# A nanobody against a Blastopirellula DUF4288 protein, swap by swap

The target, a DUF4288 domain-containing protein from Blastopirellula: MSDPSTYFLMVELKPTADSAFNPEEVSGIFTHCFAPTGDFYEAVKMCEAAVAEQKLELVNIEWCILFDTFDWTPEDQAVHSKLRQKSIRTGEVCFGDMITWGDEDEEE

The starting binder, a nanobody: EVQLVESGGGLVQPGRSLTLSCAASGFTVEDYLMGWYRQAPGKQRELVAAIFKRGKQYADSVKGRFTISRDNAKNSIYLQMNSLRPEDTALYYCAREGSRGGSEPYVWGQGTQVTVSS

Co-folded model of the target and the binder:
Amino acid sequence: MSDPSTYFLMVELKPTADSAFNPEEVSGIFTHCFAPTGDFYEAVKMCEAAVAEQKLELVNIEWCILFDTFDWTPEDQAVHSKLRQKSIRTGEVCFGDMITWGDEDEEE
Amino acid sequence: EVQLVESGGGLVQPGRSLTLSCAASGFTVEDYLMGWYRQAPGKQRELVAAIFKRGKQYADSVKGRFTISRDNAKNSIYLQMNSLRPEDTALYYCAREGSRGGSEPYVWGQGTQVTVSS
Repeated sequence: MSDPSTYFLMVELKPTADSAFNPEEVSGIFTHCFAPTGDFYEAVKMCEAAVAEQKLELVNIEWCILFDTFDWTPEDQAVHSKLRQKSIRTGEVCFGDMITWGDEDEEE
Repeated sequence: EVQLVESGGGLVQPGRSLTLSCAASGFTVEDYLMGWYRQAPGKQRELVAAIFKRGKQYADSVKGRFTISRDNAKNSIYLQMNSLRPEDTALYYCAREGSRGGSEPYVWGQGTQVTVSS
């Protein structure tokens, strides 16, 4: 059970003109990510760098918490397992599915 | 107690529409990532749509046909399903992710059946 420590984040991102997202269609993004470190400040810095590498802007960190502090059921842990293991294997920040909005979604 | 109660399922003809509702109690839906999942017999449960704050996500198979929404005053989420197809037949579940750092477990509803058939 001694997996490497990782931070589990939810972040708000914004496309830049150079990103893979069309800023006329996508105004913002929420996504999970994992940072393969046990140090909080390193996790934040790694996340900032990974976001910049994708030509995205980090708008906000909704939460950033050490994954091992949760009392996960096996079923709930399985939801995040592939992404977390990819981050551990590569030593990189890995982003999950993107929860996006554009102008029409903001009417809520 | 934390609960999710789905409703609005039924038997409909292809091409018709349905709206699913999910009423939440014991927590505020606005604060969490909420989603609709579906499971047909013999298949794995799959994500259909998710909503977090103003952001939305859809499975490719429903994009353009289904719309997720949230009503904070009623503490509920909805799934508007248009242009229904037989392959949309499944038990539809409302779910809450353990957002806010995952300190709380996932919560699942009991499901509401949608059957699309001639």

The nanobody meets the target's strands mainly through CDR2, the second of its three binding loops. Binder Phe52 rests on target Met10, Phe30 and Glu62, and binder Lys53 forms a salt bridge with that glutamate. From CDR1, Leu33 lies against target Ile99. From CDR3, Glu97 hydrogen-bonds to target His32 and His80, and Tyr106 meets target Asp76 and His80. Numbering is sequential along each chain and follows no antibody scheme.

All structures and outcomes here come from computation, and none from experiment. Each round makes one or more swaps in the best binder so far, called the reference, and compares the variant with it.

## CDR3 and the flank of CDR2

Round 1. Does the proline 105 to phenylalanine variant retain less predicted affinity than the starting design?

Result: No, it is predicted to hold far more, and it becomes the reference. Binder Pro105 has no lasting contact, whereas the phenylalanine settles against target Phe8, Trp63, Phe70 and Trp72. Burying a ring among these aromatic side chains probably drives the gain. Binder Ser103 also acquires a backbone hydrogen bond with target Asp71, while binder Gln57 loses its hydrogen bond to target Asp97.

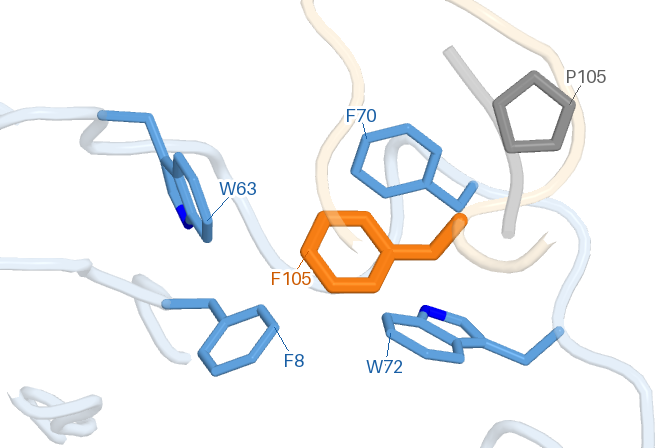
Proline 105 to phenylalanine, with the old side chain in gray, the new one in orange, and target Phe8, Trp63, Phe70 and Trp72 in blue. These views use one predicted model apiece and draw its polar contacts as dashes; only those that persist from model to model count as bonds in the text.

Round 2. Is a variant combining glutamine 57 to serine with serine 99 to lysine predicted to be worse at binding than the reference?

Result: No, it is predicted to be better, and both swaps carry forward. In CDR2, either residue at 57 lies against target Ile99. In CDR3, Ser99 only grazes target Ile65 and Phe70, while the longer lysine leans on target Trp63. Binder Tyr106 gains a backbone hydrogen bond to target Asp76, and binder Phe105 slips off target Phe70. Neither swap can be credited alone.

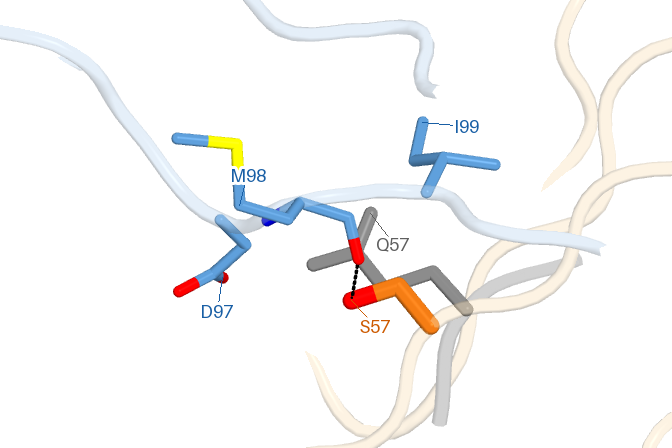
Glutamine 57 to serine, beside target Asp97, Met98 and Ile99.

Round 3. Does the serine 103 to aspartate variant hold on to the target more tightly?

Result: Seemingly yes; its modelled grip tightens, and it becomes the reference. Binder Ser103 by now only brushes target Asp71, whereas the aspartate makes a backbone-to-backbone hydrogen bond there and rests on target Phe70. Since that bond uses the main chain, aspartate may help by shaping the loop. Binder Phe52 picks up target Met10, Glu62 and Trp63, though binder Phe105 leaves that tryptophan.

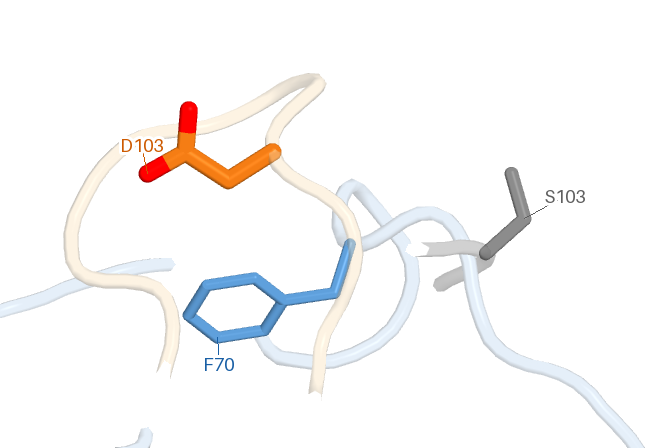
Serine 103 to aspartate, next to target Phe70.

Round 4. What does arginine 100 to lysine do to the interaction with the target?

Result: It loosens the predicted interaction, so arginine stays. Binder Arg100 skims target Ile65 and Phe70, and lysine finds no stable partner. The backbone bond between binder Gly102 and target Thr69 also disappears. With the charge unchanged, arginine's shape or hydrogen bonding may be what supports the loop.

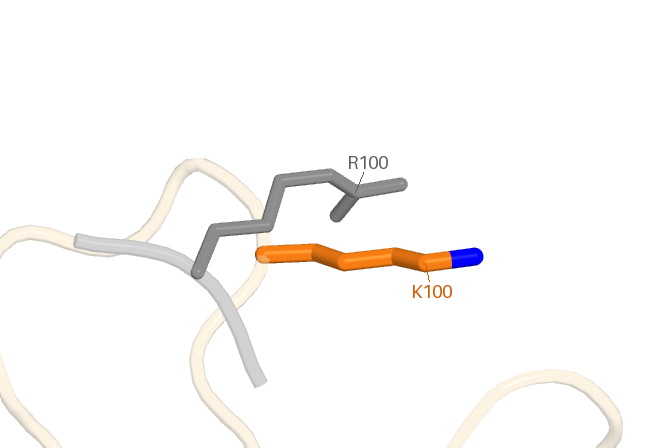
Arginine 100 to lysine, with no target residue near enough to be drawn.

Round 5. How does predicted affinity change with phenylalanine 105 to aspartate?

Result: Predicted affinity falls sharply, and the swap is dropped. In the reference, binder Phe105 nestles among target Phe8, Phe67, Phe70, Trp72, Asp76, Val79 and His80, with a backbone bond to target Asp71. Aspartate gives all this up and sits near the negative charge of target Asp76, probably adding repulsion to an emptied pocket.

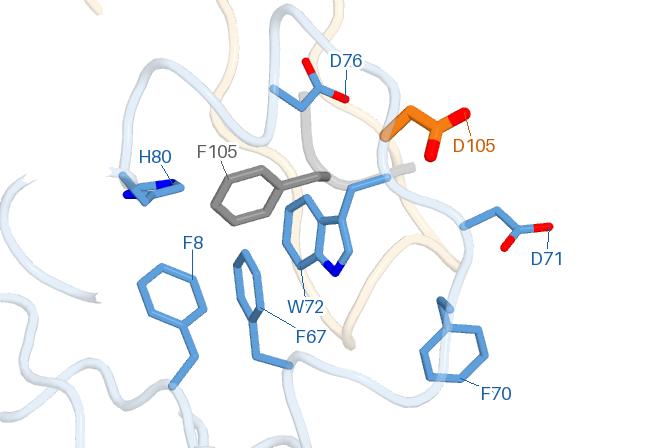
Phenylalanine 105 to aspartate, among target Phe8, Phe67, Phe70, Trp72 and Asp76.

Round 6. Consider lysine 99 to asparagine. Does it raise, lower or preserve predicted binding?

Result: It lowers predicted binding, so lysine remains. Both side chains touch target Trp63, but binder Phe52 loses that tryptophan, and binder Glu97 loses target Phe8 and its hydrogen bond to target His80. Lysine's length or positive charge may supply something the short, neutral amide cannot.

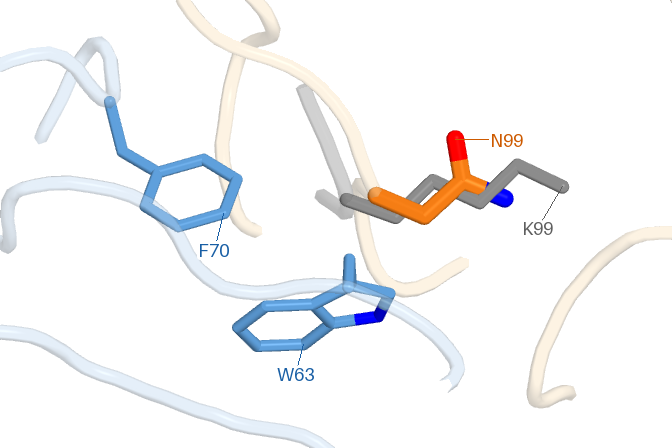
Lysine 99 to asparagine, near target Trp63 and Phe70.

Round 7. Does a variant with aspartate 103 to tyrosine and glutamate 104 to tyrosine retain less predicted affinity than the reference?

Result: Yes, it is predicted to retain far less, and neither swap is kept. Binder position 103 loses its backbone bond with target Asp71 and its close fit against target Phe70. Binder Glu104 has only a faint contact with target Asp71 to lose, and both tyrosines merely graze target Phe70. Aromatic rings seem to need a pocket to be useful here.

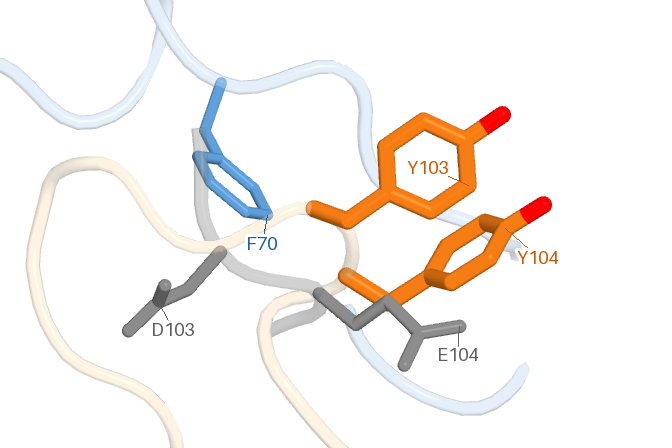
Aspartate 103 to tyrosine and glutamate 104 to tyrosine, with target Phe70.

## CDR2 and the first part of CDR3

Round 8. Is the glycine 55 to glutamate variant predicted to be worse at binding than the reference?

Result: Yes, it is predicted to be much worse, and glycine stays. Gly55, in CDR2, lightly touches target Phe30, Ile99, Thr100 and Trp101. The variant cannot be placed reliably on the target, so its contacts are unknown. There may be no room for a side chain, or the loop may need backbone angles that favor glycine.

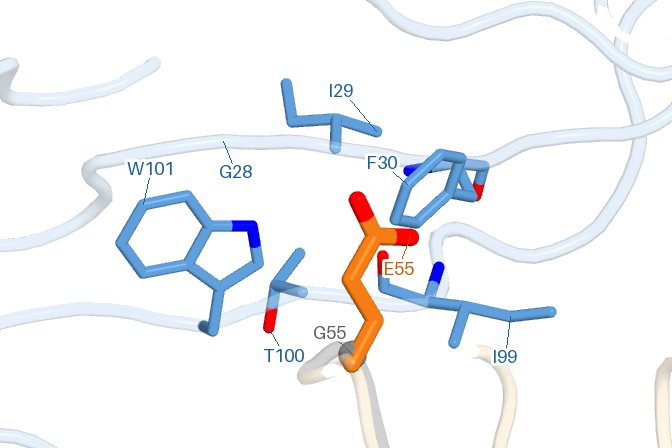
Glycine 55 to glutamate, laid onto the reference pose beside target Phe30, Ile99, Thr100 and Trp101.

Round 9. Does the lysine 99 to leucine variant hold on to the target more tightly?

Result: Seemingly not; its computed grip loosens, and the reference stands. Leucine keeps lysine's contact with target Trp63 and adds target Ile65 and Phe70, but binder Phe52 comes away from target Glu62 and Trp63. The added hydrophobic contact apparently does not make up for the lost charge or the shifts elsewhere.

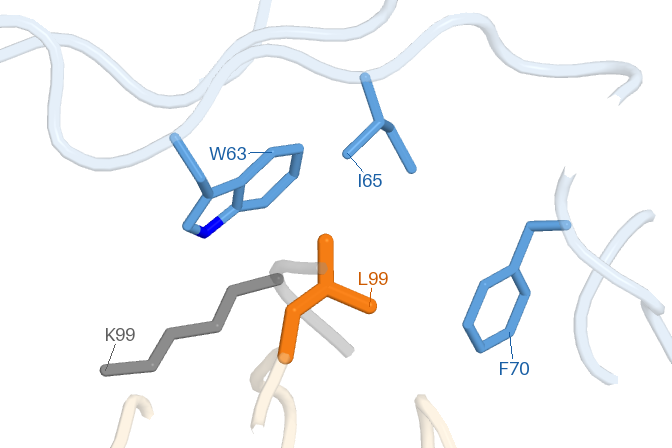
Lysine 99 to leucine, with target Trp63, Ile65 and Phe70.

Round 10. What do lysine 53 to phenylalanine and glutamate 97 to lysine together do to the interaction?

Result: They greatly loosen the predicted interaction and are discarded. In the reference, binder Lys53 lies on target Phe30 and pairs with target Glu62, while binder Glu97 touches target Phe8 and hydrogen-bonds to target His32 and His80. The variant has no trustworthy placement. Removing the salt bridge or reversing the charge beside the histidines could each do harm, but their shares cannot be separated.

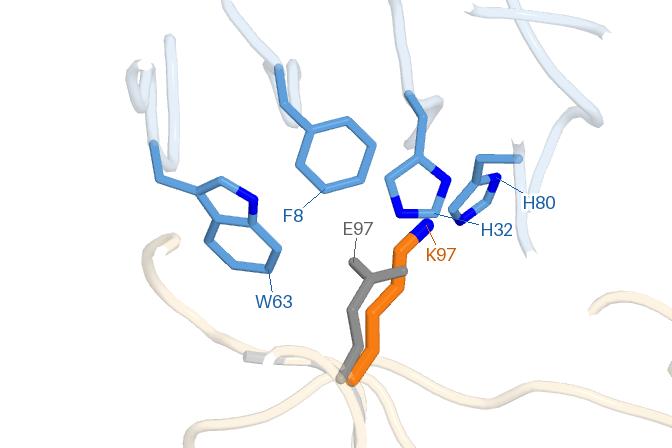
Glutamate 97 to lysine, laid onto the reference pose with target Phe8, His32, Trp63 and His80.

Round 11. What change in predicted affinity follows from lysine 99 to arginine?

Result: Predicted affinity holds about steady, and the reference keeps lysine. Arginine also leans on target Trp63 and adds a hydrogen bond to the backbone of target Glu62, with no clear benefit. Set beside asparagine and leucine, this suggests that the position prefers a long, positive side chain, perhaps because that acidic target residue is nearby.

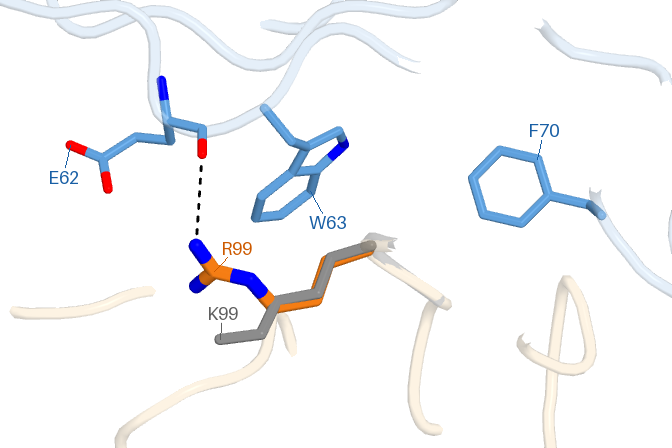
Lysine 99 to arginine, beside target Glu62, Trp63 and Phe70.

Round 12. Consider arginine 100 to methionine. Does it raise, lower or preserve modelled binding?

Result: It lowers modelled binding and is not adopted. Of arginine's light contacts with target Ile65 and Phe70, methionine keeps only the first, and binder Phe105 loses target Phe67. Neither lysine's charge nor methionine's long chain replaces arginine, although its slight direct contacts do not explain why.

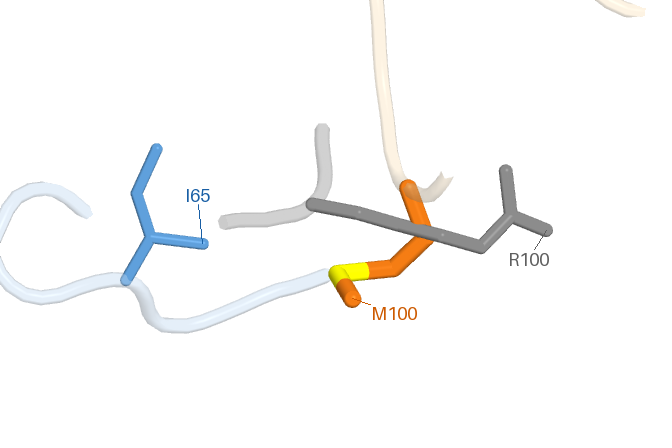
Arginine 100 to methionine, near target Ile65.

## The strand face around target Met10

Round 13. Does the phenylalanine 52 to leucine variant retain less predicted affinity than the reference?

Result: Yes, it is expected to retain less, so phenylalanine stays. This CDR2 ring spans target Met10, Phe30, Glu62 and Trp63, while leucine reaches only target Met10 and Phe30. Binder Glu97 also loses its hydrogen bond to target His80. A broad, flat side chain seems to cover these strands better than a smaller, branched one.

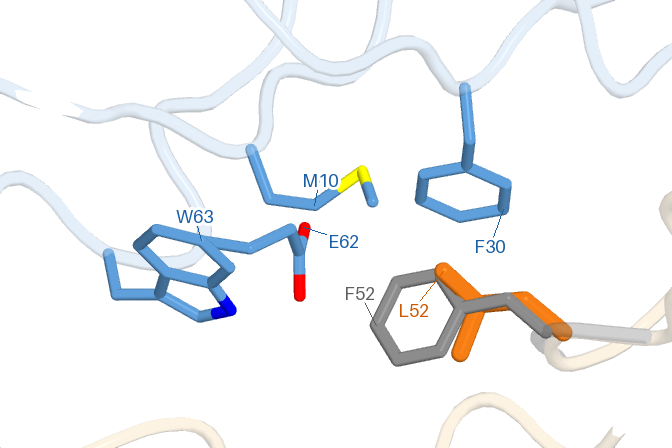
Phenylalanine 52 to leucine, with target Met10, Phe30, Glu62 and Trp63.

Round 14. Is the leucine 33 to tyrosine variant predicted to be worse at binding than the reference?

Result: Yes, its predicted binding is worse, and leucine remains. In CDR1, Leu33 touches target Ile99, and tyrosine extends to target Met10 and His32 as well. However, binder Phe52, Glu97 and Phe105 lose target Trp63, Phe8 and Phe67, respectively. The larger ring may gain its contacts at its neighbors' expense.

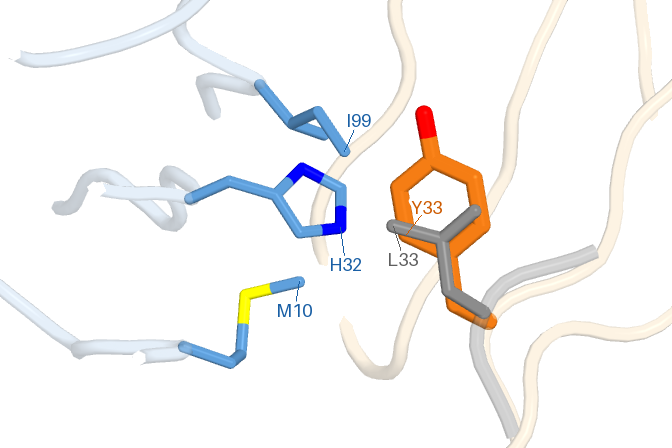
Leucine 33 to tyrosine, beside target Met10, His32 and Ile99.

## The CDR3 tip and the CDR2 turn

Round 15. Does the variant with only aspartate 103 to tyrosine hold on more tightly?

Result: Seemingly not; its predicted grip loosens, and aspartate stays. Tyrosine preserves the backbone bond with target Asp71 but no longer rests on target Phe70. The setback is smaller than in round 7, suggesting that the swap at binder position 104 adds harm of its own in that pairing.

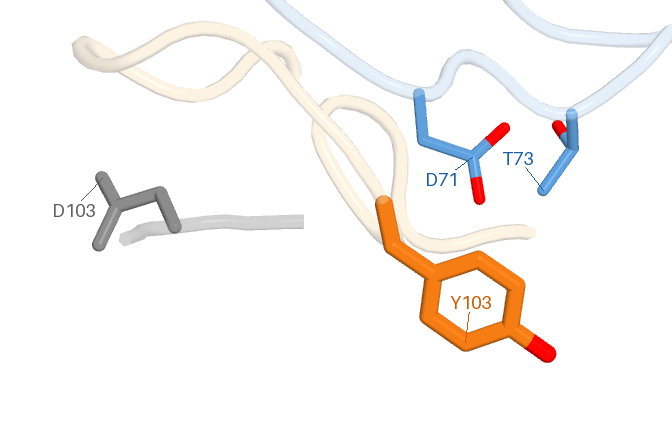
Aspartate 103 to tyrosine, near target Asp71 and Thr73.

Round 16. What does phenylalanine 105 to asparagine do to the interaction?

Result: It greatly loosens the computed interaction and is set aside. Where phenylalanine fills the aromatic pocket, asparagine just brushes target Asp71 and Asp76. Binder Tyr106 moves against target Trp72 without making good the loss. Since asparagine is neutral, repulsion is unlikely to be the whole explanation for aspartate's result in round 5.

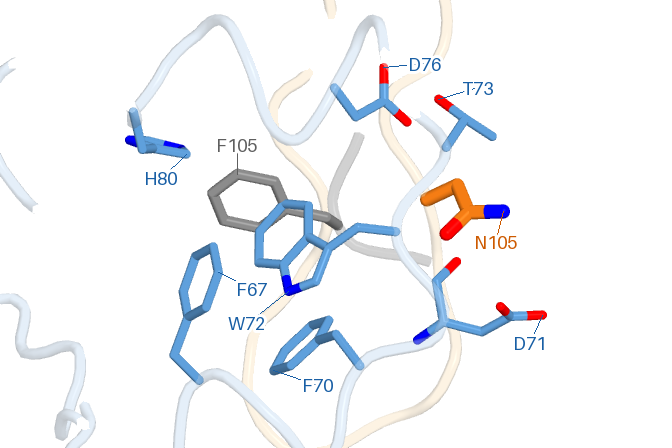
Phenylalanine 105 to asparagine, among target Phe67, Phe70, Asp71, Trp72 and Asp76.

Round 17. How does predicted affinity respond to phenylalanine 105 to lysine?

Result: Predicted affinity falls steeply, and the reference is unchanged. Lysine could in principle pair with target Asp76, but it only skims that residue and gives up the ring's pocket contacts. Negative, neutral and positive polar replacements all fare badly, which points to the buried hydrophobic ring as the feature that matters.

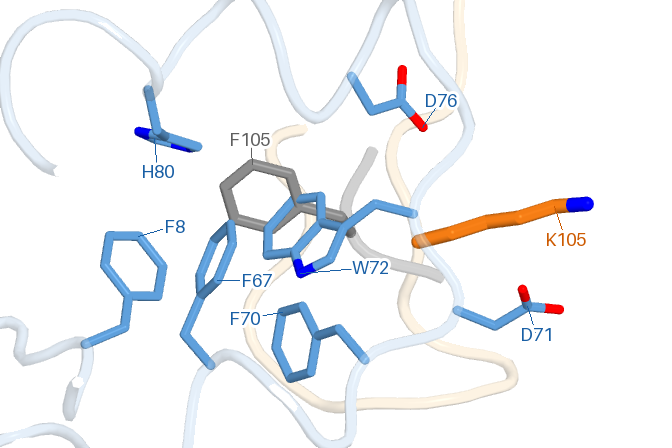
Phenylalanine 105 to lysine, among target Phe8, Phe67, Phe70, Trp72 and Asp76.

Round 18. Consider glycine 55 to methionine. Does it raise, lower or preserve expected binding?

Result: It lowers expected binding by a wide margin, so glycine remains. Glycine lies lightly against target Phe30 and Ile99 through Trp101, while the methionine variant yields no dependable pose. An uncharged side chain fares like glutamate, making crowding or backbone geometry a likelier cause than charge.

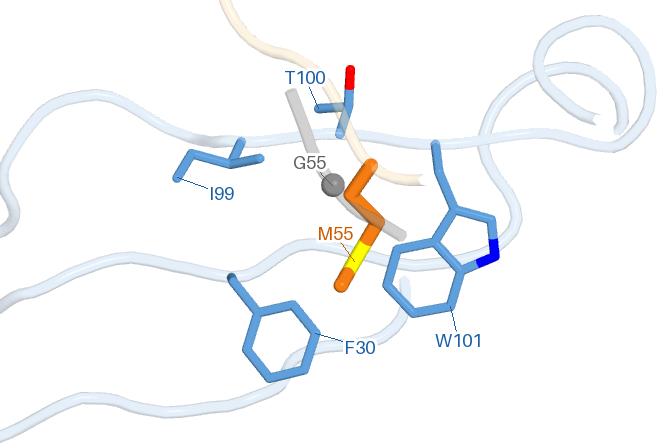
Glycine 55 to methionine, laid onto the reference pose beside target Phe30, Ile99, Thr100 and Trp101.

Round 19. Does the aspartate 103 to valine variant retain less predicted affinity than the reference?

Result: Yes, it is predicted to retain less, and the swap is dropped. Valine loses the backbone bond with target Asp71 and only grazes target Phe70, while binder Phe52 loses target Met10, Glu62 and Trp63. Aspartate's lead over serine, tyrosine and valine may reflect a loop shape that seats the whole binder better.

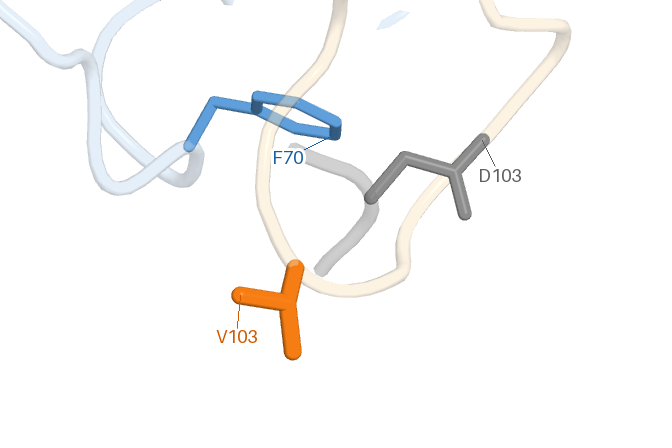
Aspartate 103 to valine, next to target Phe70.

## The whole interface

The best design is the reference from round 3, predicted to bind far better than the start. It carries glutamine 57 to serine, serine 99 to lysine, serine 103 to aspartate and proline 105 to phenylalanine.

Its sequence: EVQLVESGGGLVQPGRSLTLSCAASGFTVEDYLMGWYRQAPGKQRELVAAIFKRGKSYADSVKGRFTISRDNAKNSIYLQMNSLRPEDTALYYCAREGKRGGDEFYVWGQGTQVTVSS

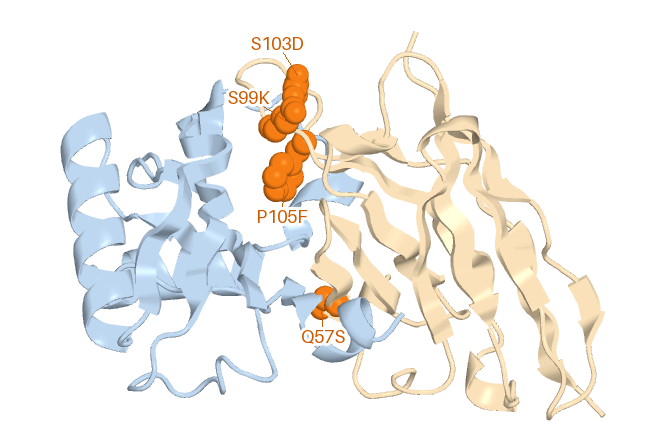
The final complex, with the target in pale blue, the binder in pale orange and the side chains that differ from the start as orange spheres.

What does this target want from a binder? Above all, the predictions favor phenylalanine at binder position 105, in the pocket lined by target Phe8, Phe67, Phe70 and Trp72. Elsewhere in CDR3, they favor lysine or arginine at 99, arginine at 100 and aspartate at 103, with the loop's backbone bonded to target Thr69 and Asp71. Against the target's strands, they favor a broad ring at binder position 52, leucine over tyrosine at 33, and glycine at 55. Binder Lys53 and Glu97 supply a salt bridge and hydrogen bonds that look worth keeping, though they, like binder Ser57 and Glu104, are tested only in paired swaps.

The predictions argue against polar residues at binder position 105, long side chains at 55, neutral replacements at 99, and tyrosines in place of the acidic pair at 103 and 104. They also caution against judging a swap by its own new contacts, since leucine at 99 and tyrosine at 33 each touch more of the target yet lower predicted affinity.